The target is a molybdopterin-guanine dinucleotide biosynthesis protein B (MobB) domain-containing protein from unclassified Thermoplasmatales, possibly just one domain of it: MHTTLEMSEKVFGIYGKSDTGKTTLIIDIVKNLTKEGFNIASIKITNKKIGIDTKGKDTWKHAEAGSKLIVFSSPIETNFIFKKSKDLSEIIKIINQINKYDLILVEGANDKHIPKIRIGNIEERENTIFTYSGNLKEVIEFLKTKFLGGKNDNKS

The starting design is an 87-residue minibinder: SAEYAYLSLNGPDPLADAPGEVMIILLLPDDITNDDLARAILAALEVAREERATGKEVVIEVSVSEDGELDYEVLTPEEYEAKLAAQ

Modelled complex:
Amino acid sequence: MHTTLEMSEKVFGIYGKSDTGKTTLIIDIVKNLTKEGFNIASIKITNKKIGIDTKGKDTWKHAEAGSKLIVFSSPIETNFIFKKSKDLSEIIKIINQINKYDLILVEGANDKHIPKIRIGNIEERENTIFTYSGNLKEVIEFLKTKFLGGKNDNKS
Amino acid sequence: SAEYAYLSLNGPDPLADAPGEVMIILLLPDDITNDDLARAILAALEVAREERATGKEVVIEVSVSEDGELDYEVLTPEEYEAKLAAQ
């Protein structure tokens, strides 16, 4: 029973080997679903510095200097970087207060309470509900059927 | 070493009619509640919408009053750098 992360919030994880396969799949899922009118949020927690600066700004200078939250806002996406002071469930609650999202994707998927998609041949983790074999259309249809095929998917 | 949360929010932004791009830095209290953080983020997105048309970068320093109201100050990058250097 998922007492903290309910299926109504449509949270699922993506995990696998290699440091690049998860992010690529997430980007492809987001692109396909947003073209269909869905609102998608994604979360990555890491100790690696990941650049989101599209204007050559020194985002890491501000983060290193003690900023709690950096927002890069454009008409098509909004990206946030903040020092982790809240656990995943709290971050999801905050996201849901900002807007209604149809899916929330978690890269890395270490939480056993999160249903998750496995990429490739890595050791299967608890609560794996799908294994991605390289067929993007297959995983998109799975997500739509499993998480989006319910009520209020009418885009008219 | 520090851990960071990277959030990407995609799809129609209900506050976004303005063109352009902006970077906003929020200087939040360490003990900010989830509700106050959400309100701070929504306020920052409103400022972002207004500032994107100008093309200017802003820094927002946020505090929470005893009444639970958000107070904030909008700084230029130069003012923010000066505050960092004075710490």
């Amino acid at each position: 029973m998922h007492t903290t992360l309910e299926m109504s919030e449509k949270v699922f994880g993506i995990y696998g080997k290699s440091d690049t396969g998860k992010t690529t799949l997430i980007i492809d899922i987001v692109k396909n679903l947003t073209k269909e009118g869905f609102n998608i949020a994604s979360i990555k927690i890491t100790n690696k510095k990941i650049g989101i600066d599209t204007k050559g700004k020194d985002t890491w200078k501000h983060a290193e200097a003690g900023s709690k939250l950096i927002v890069f806002s454009s008409p098509i996406e909004t990206n946030f970087i903040f020092k982790k002071s809240k656990d995943l469930s709290e971050i999801i609650k905050i996201i849901n207060q900002i807007n209604k999202y149809d899916l929330i994707l978690v890269e890395g998927a270490n939480d056993k309470h999160i249903p998750k998609i496995r990429i490739g041949n890595i050791e299967e983790r608890e609560n794996t509900i799908f294994t991605y074999s390289g067929n993007l259309k297959e995983v998109i249809e799975f997500l739509k059927t499993k998480f989006l095929g319910g009520k209020n998917d009418n885009k008219s | 070493s520090a851990e960071y949360a990277y959030l990407s929010l995609n799809g129609p932004d209900p506050l976004a009619d303005a063109p352009g791009e902006v970077m906003i830095i929020l200087l939040l209290p360490d003990d900010i509640t989830n509700d106050d953080l959400a309100r701070a983020i929504l306020a920052a997105l409103e400022v972002a919408r207004e500032e994107r048309a100008t093309g200017k970068e802003v820094v927002i320093e946020v505090s929470v009053s005893e009444d639970g109201e958000l107070d904030y100050e909008v700084l230029t990058p130069e003012e923010y750098e000066a505050k960092l250097a004075a710490q």

The binder's first strand pairs with two target strands, around I40–T46 and T78–F82, and its second strand pairs with target L69–S73. Its first helix lies against target I94, Q97 and I98. All structures and binding effects here come from computation, not measurement. Each mutant is compared with the reference, the best design so far.

## Position 28

Q: What does L to K at position 28, in a binder loop, do?

A: Computed binding goes down sharply. L28 rests against target K68, and a lysine would put like charges together. Repulsion is plausible, but the mutant cannot be placed reliably on the target.

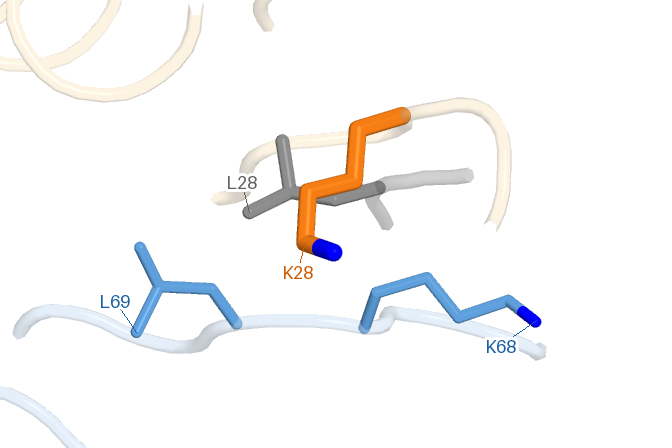
L to K at position 28 near target K68 and L69, with the old side chain gray, the new one orange and target residues blue. The close-ups each come from a single predicted structure, whose polar contacts are dashed; some don't hold up in repeat predictions, and the text doesn't count them.

## Positions 5, 35 and 38

Q: How do A to D at position 5, D to S at position 35 and A to Y at position 38 fare together?

A: Predicted binding is much weaker. In the reference, A5 pairs with and touches target F82, while binder D35 and A38 meet target Q97. Charge beside F82 or bulk beside Q97 could hurt, but the mutant's placement is uncertain and no edit is isolated.

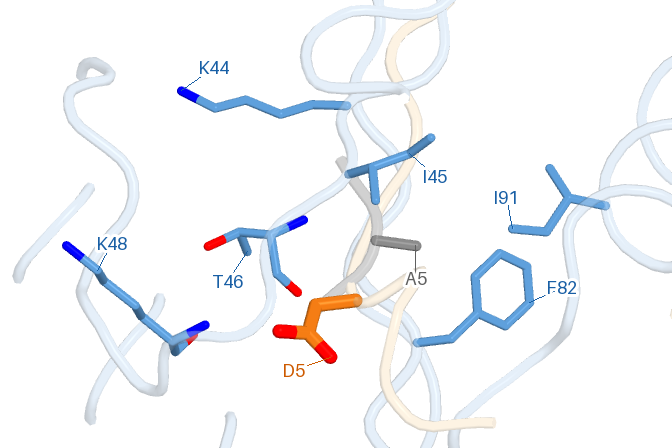
A to D at position 5, near target I45, F82 and I91.

## Position 30

Q: What follows from D to Y at position 30, in a loop?

A: Predicted affinity falls. D30 forms a salt bridge with target K68, which the uncharged tyrosine only grazes. Binder L27 also loses target S67, so the cost may involve the loop's fit as well as its charge.

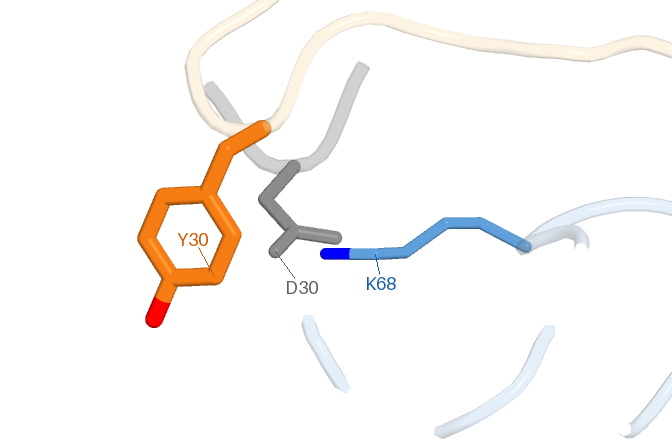
D to Y at position 30, beside target K68.

## Positions 2, 8 and 10

Q: What about A to D at position 2, S to T at position 8 and N to S at position 10?

A: Predicted affinity rises, and this mutant becomes the reference. Where alanine made little contact, D2 forms a salt bridge with target K83. T8 keeps serine's hydrogen bonds to target S42 and N79 and adds contact with E77. S10 gives up target V30 but stays paired with I40. The edits share the credit, and the gain comes despite binder D30 losing its salt bridge.

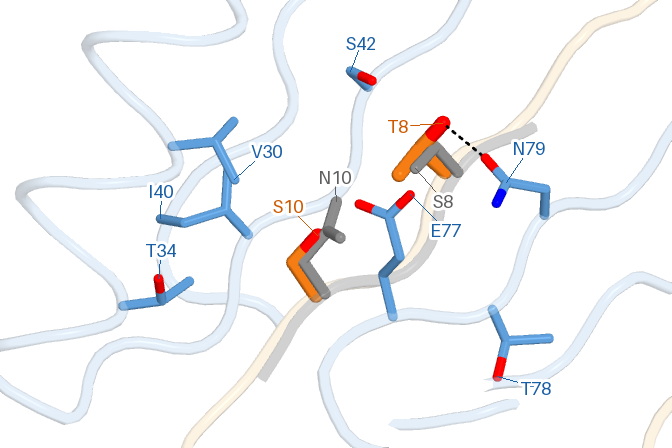
N to S at position 10 and S to T at position 8, near target V30, I40, S42, E77 and N79.

## Position 26

Q: How does the second strand take L to K at position 26?

A: The mutant is predicted to bind far worse, and its position on the target is unresolved. L26 pairs with target L69 and nestles against its side chain, a hydrophobic setting that probably suits a charge poorly.

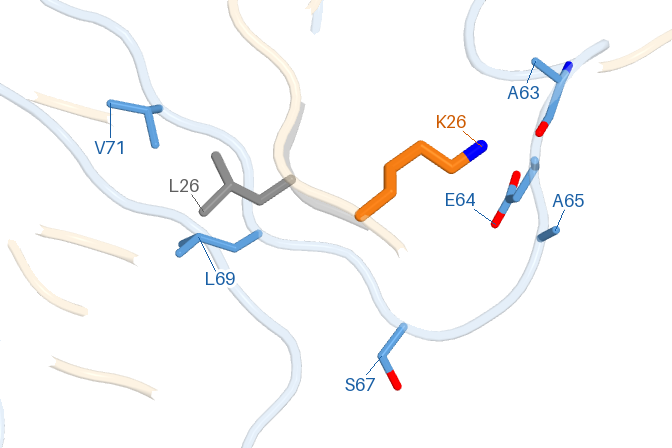
L to K at position 26, overlaid on the earlier pose near target S67, L69 and V71.

## Positions 8, 25 and 26

Q: What if T to S at position 8 and I to M at position 25 accompany L to K at position 26?

A: Computed binding again drops steeply, with no dependable placement. In the reference, T8 touches target E77 and I25 touches target W60. K26 alone produces a similar loss, so this says little about the other edits.

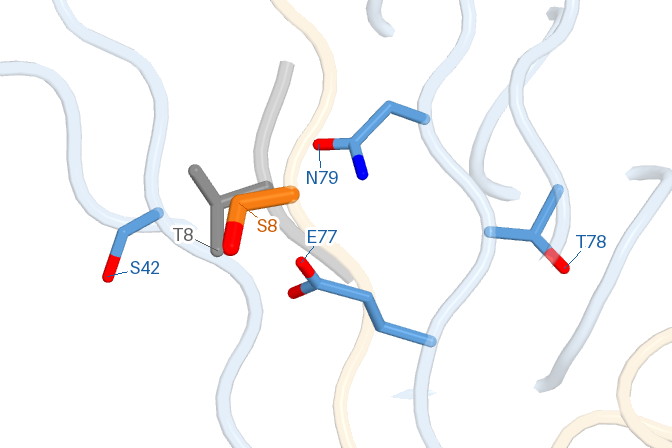
T to S at position 8, near target S42, E77 and N79.

## Position 24

Q: What does I to S at position 24, in the second strand, do?

A: It is expected to reduce affinity. Serine keeps the backbone hydrogen bond to target V71 but loses isoleucine's side-chain contact with it, suggesting that hydrophobic contact matters alongside strand pairing.

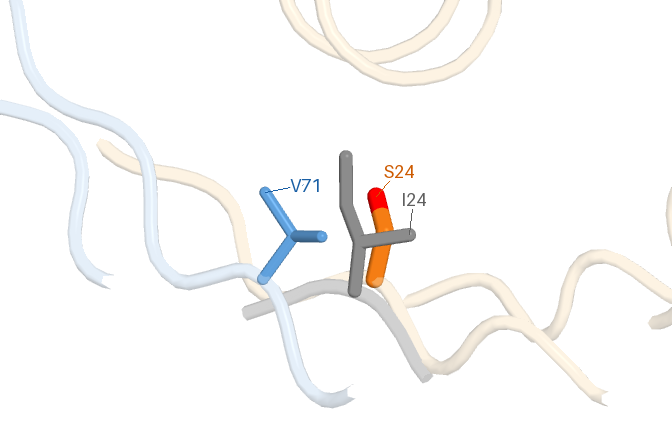
I to S at position 24, beside target V71.

## Position 8

Q: How does T to E at position 8, in the first strand, fare?

A: Predicted binding is weaker. E8 stays paired with target S42, but loses threonine's hydrogen bond to N79 and brings a negative charge close to target E77. Both probably contribute.

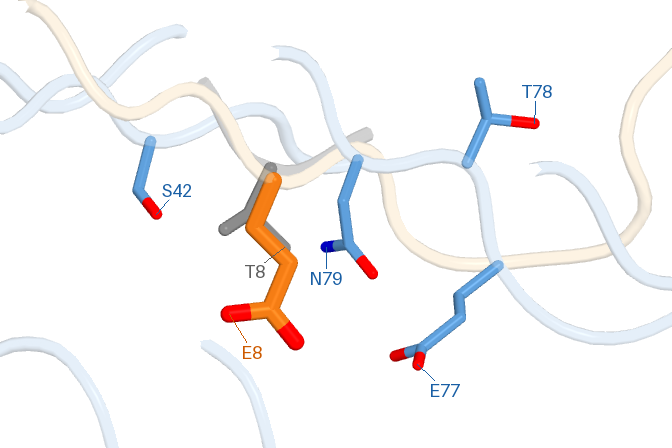
T to E at position 8, near target S42, E77 and N79.

## Position 22

Q: What comes of V to T at position 22, in the second strand?

A: Computed binding holds about level, and the reference stays. Threonine loses valine's side-chain contact with target S73 but keeps the backbone bond, perhaps because both have a branched shape suited to strands.

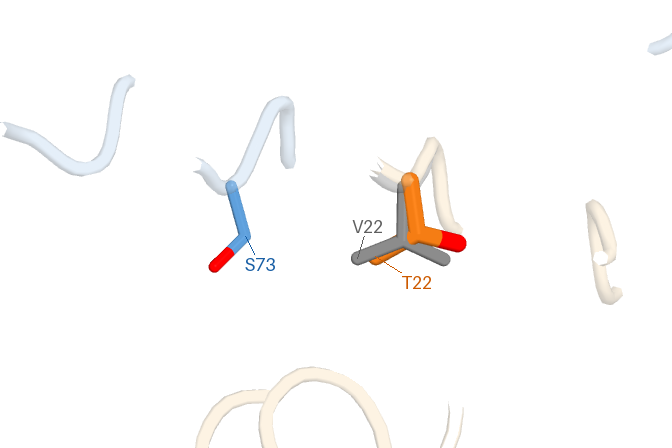
V to T at position 22, beside target S73.

## Positions 6, 10 and 34

Q: What about Y to P at position 6, S to Y at position 10 and N to D at position 34?

A: Predicted affinity falls a long way, and no trustworthy complex emerges. In the reference, Y6 and S10 pair with target K44 and I40, and N34 touches target I94. Proline lacks the backbone NH used in strand pairing, making it a suspect, though none of the edits is tested alone.

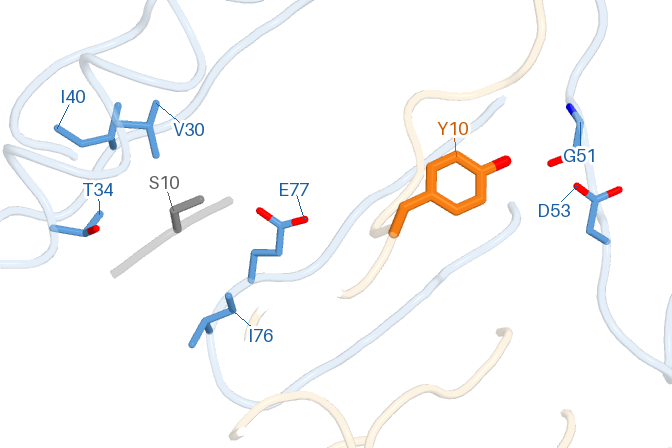
S to Y at position 10, overlaid on the earlier pose near target V30, T34 and I40.

## Position 10

Q: What does S to I at position 10, ending the first strand, do?

A: Computed binding goes down. Isoleucine reaches target V30 but loses serine's backbone bond to I40. The earlier asparagine managed both, so the branched shape may be what disturbs the pairing.

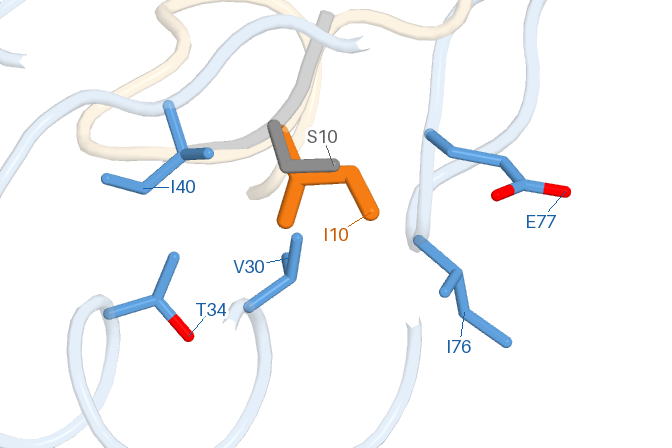
S to I at position 10, near target V30, T34 and I40.

## Positions 7, 21 and 26

Q: How do L to K at position 7, E to I at position 21 and L to I at position 26 fare?

A: They are expected to reduce affinity greatly, and the binding geometry is unclear. L7 sits among target I43, F80, F82, I91 and I95, where burying lysine is likely costly. The other edits could also matter, since E21 touches target F72 and L26 touches target L69.

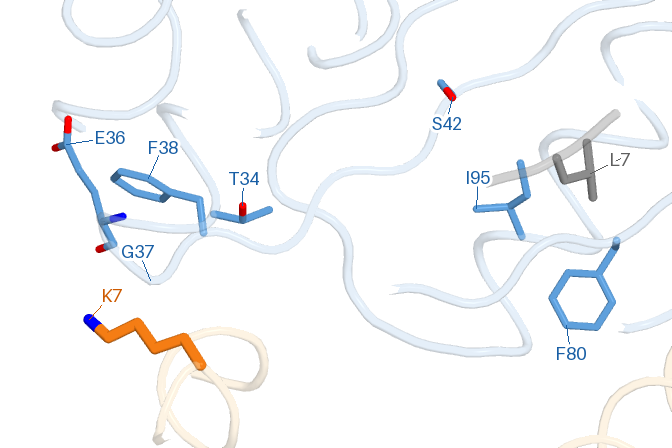
L to K at position 7, overlaid on the earlier pose with target S42, F80 and I95.

## Position 14

Q: What follows from P to N at position 14, in a loop?

A: Predicted binding is stronger, making this the new reference. Proline has no steady contact in the previous reference, whereas N14 touches and hydrogen-bonds to target Y101. Binder D13 also gains hydrogen bonds to target N39, so removing proline may let the loop settle against the target.

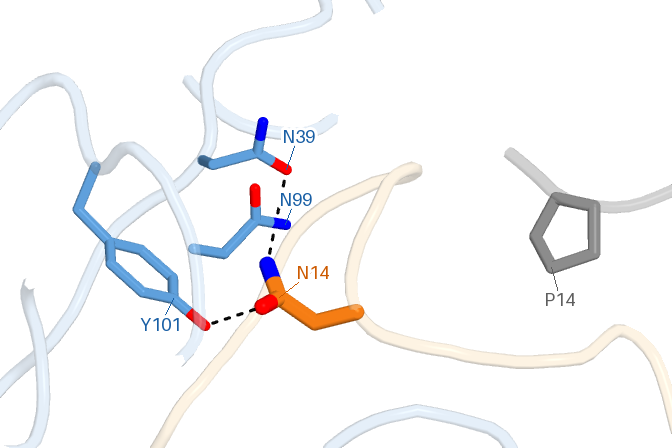
P to N at position 14, with the old binder overlaid on the new pose near target N39, N99 and Y101.

## Position 62

Q: What does V to A at position 62, in the third strand, do?

A: Computed binding goes up, and the edit is carried forward. Neither residue makes steady contact with the target. Elsewhere, binder S1 gains a hydrogen bond to target N47, and binder E3 meets target T46 and K84, while other contacts fade. The contacts offer no direct explanation.

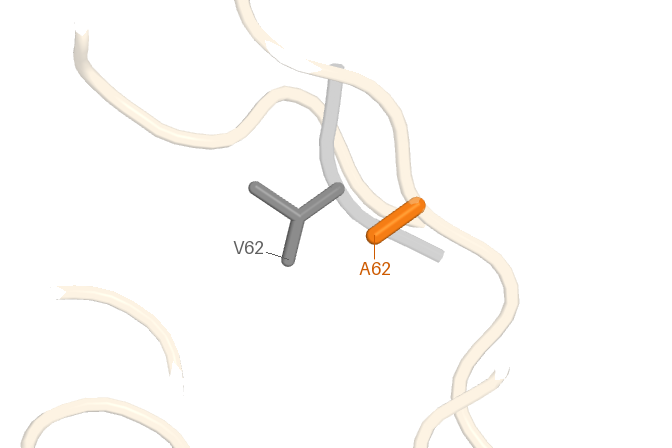
V to A at position 62, with no target residue close enough to draw.

## Position 33

Q: How does T to D at position 33, just before the first helix, fare?

A: Predicted affinity is essentially unchanged, so the reference stays. Both residues only brush target K86, and the added negative charge forms no salt bridge.

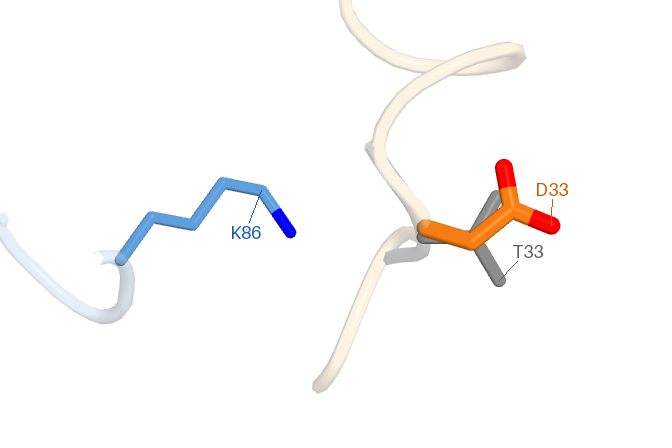
T to D at position 33, near target K86.

## Positions 5, 28 and 52

Q: What about A to I at position 5, L to G at position 28 and R to S at position 52?

A: This mutant is predicted to bind much worse. I5 stays paired with target F82 and reaches I45, K86 and I91. However, G28 loses leucine's backbone bond to target S67 and contact with L69, and S52 loses arginine's contacts with target S73 and S74. Binder D2's salt bridge also disappears. These losses may outweigh the new contacts, but the edits cannot be separated.

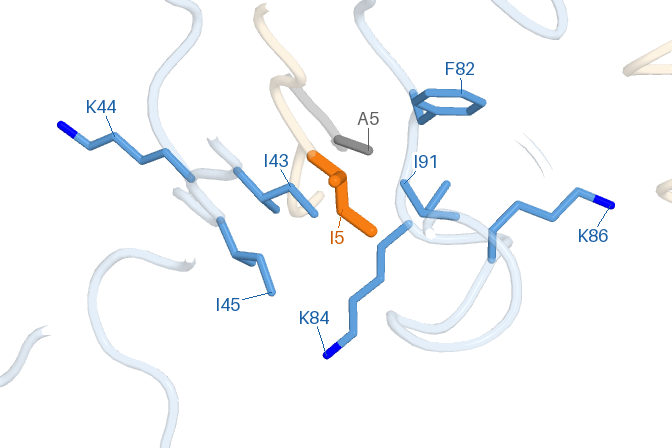
A to I at position 5, near target I45, F82, K86 and I91.

## Position 57

Q: What comes of E to Y at position 57, in a loop?

A: Computed binding stays about the same, as does the reference. Glutamate skims target K55 and tyrosine skims target D53, K57 and F72, so this position seems peripheral.

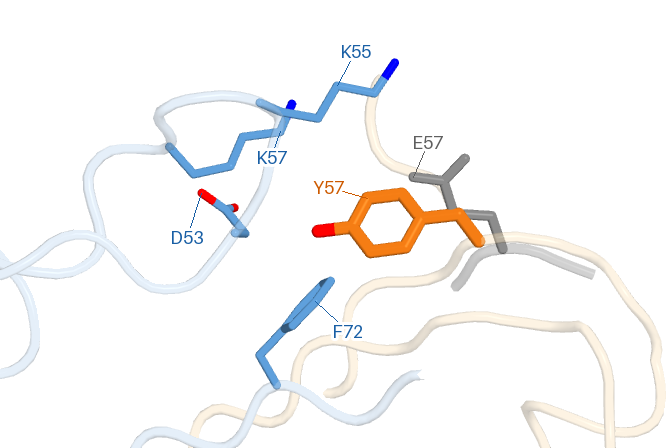
E to Y at position 57, near target D53, K55, K57 and F72.

## Positions 13, 37 and 52

Q: How do D to Q at position 13, L to M at position 37 and R to Q at position 52 fare?

A: Predicted affinity falls sharply. Q13 trades aspartate's side-chain hydrogen bond with target N39 for one with N99. M37 keeps target K86 and I94 and adds F82, while Q52 hydrogen-bonds to target S73 but loses S74. These exchanges do not clearly explain so large a drop.

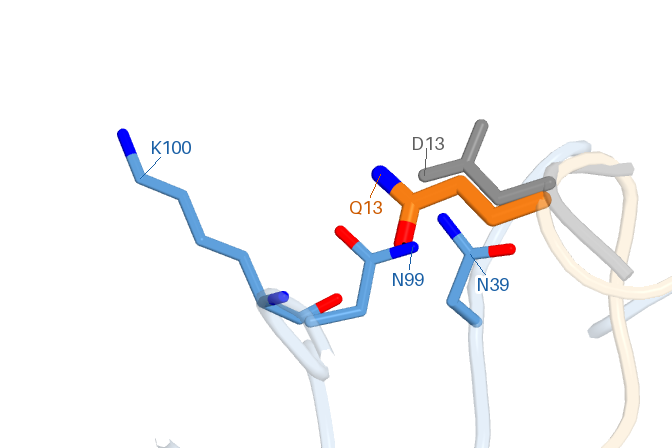
D to Q at position 13, near target N39, N99 and K100.

## What the target wants

The best design is the mutant carrying A to D at position 2, S to T at position 8, N to S at position 10, P to N at position 14 and V to A at position 62: SDEYAYLTLSGPDNLADAPGEVMIILLLPDDITNDDLARAILAALEVAREERATGKEVVIEASVSEDGELDYEVLTPEEYEAKLAAQ

Its predicted binding is far stronger than the starting design's, and its interface is modelled with confidence.

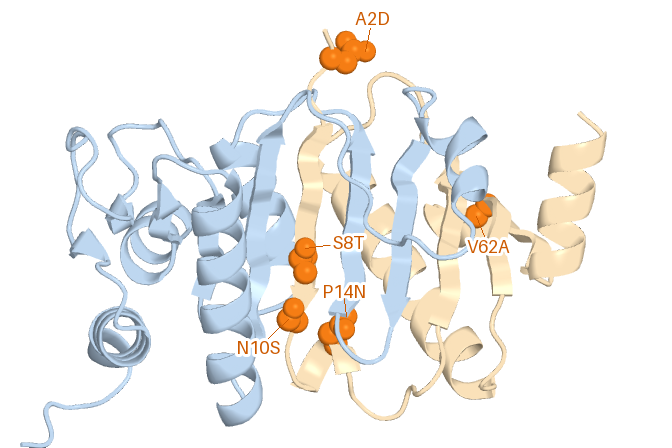
The whole final complex, with the target pale blue, the binder pale orange and side chains that differ from the start as orange spheres.

The predictions favor unbroken backbone pairing along binder positions 4–10 and 22–28, supported by hydrophobic side chains: L7 against target I43, F80 and I95, I24 against V71, and L26 and L28 against L69. Binder L37, I41 and L42 cover target I94 and I98.

Around this core, they favor a combination of aspartate at position 2 for target K83, threonine at 8 for N79 and serine at 10. Asparagine at 14 appears to help D13 reach target N39, although its own Y101 contact does not persist in the final model. Alanine at 62 is favored for reasons that remain unclear, and positions 22, 33 and 57 tolerate the edits tried.

The predictions argue against lysine at 26 or 28, serine at 24, glutamate at 8, isoleucine at 10 and tyrosine at 30. Evidence against proline at 6, charge at 5 or 7, and replacing R52 is less certain, because it comes only from combined edits.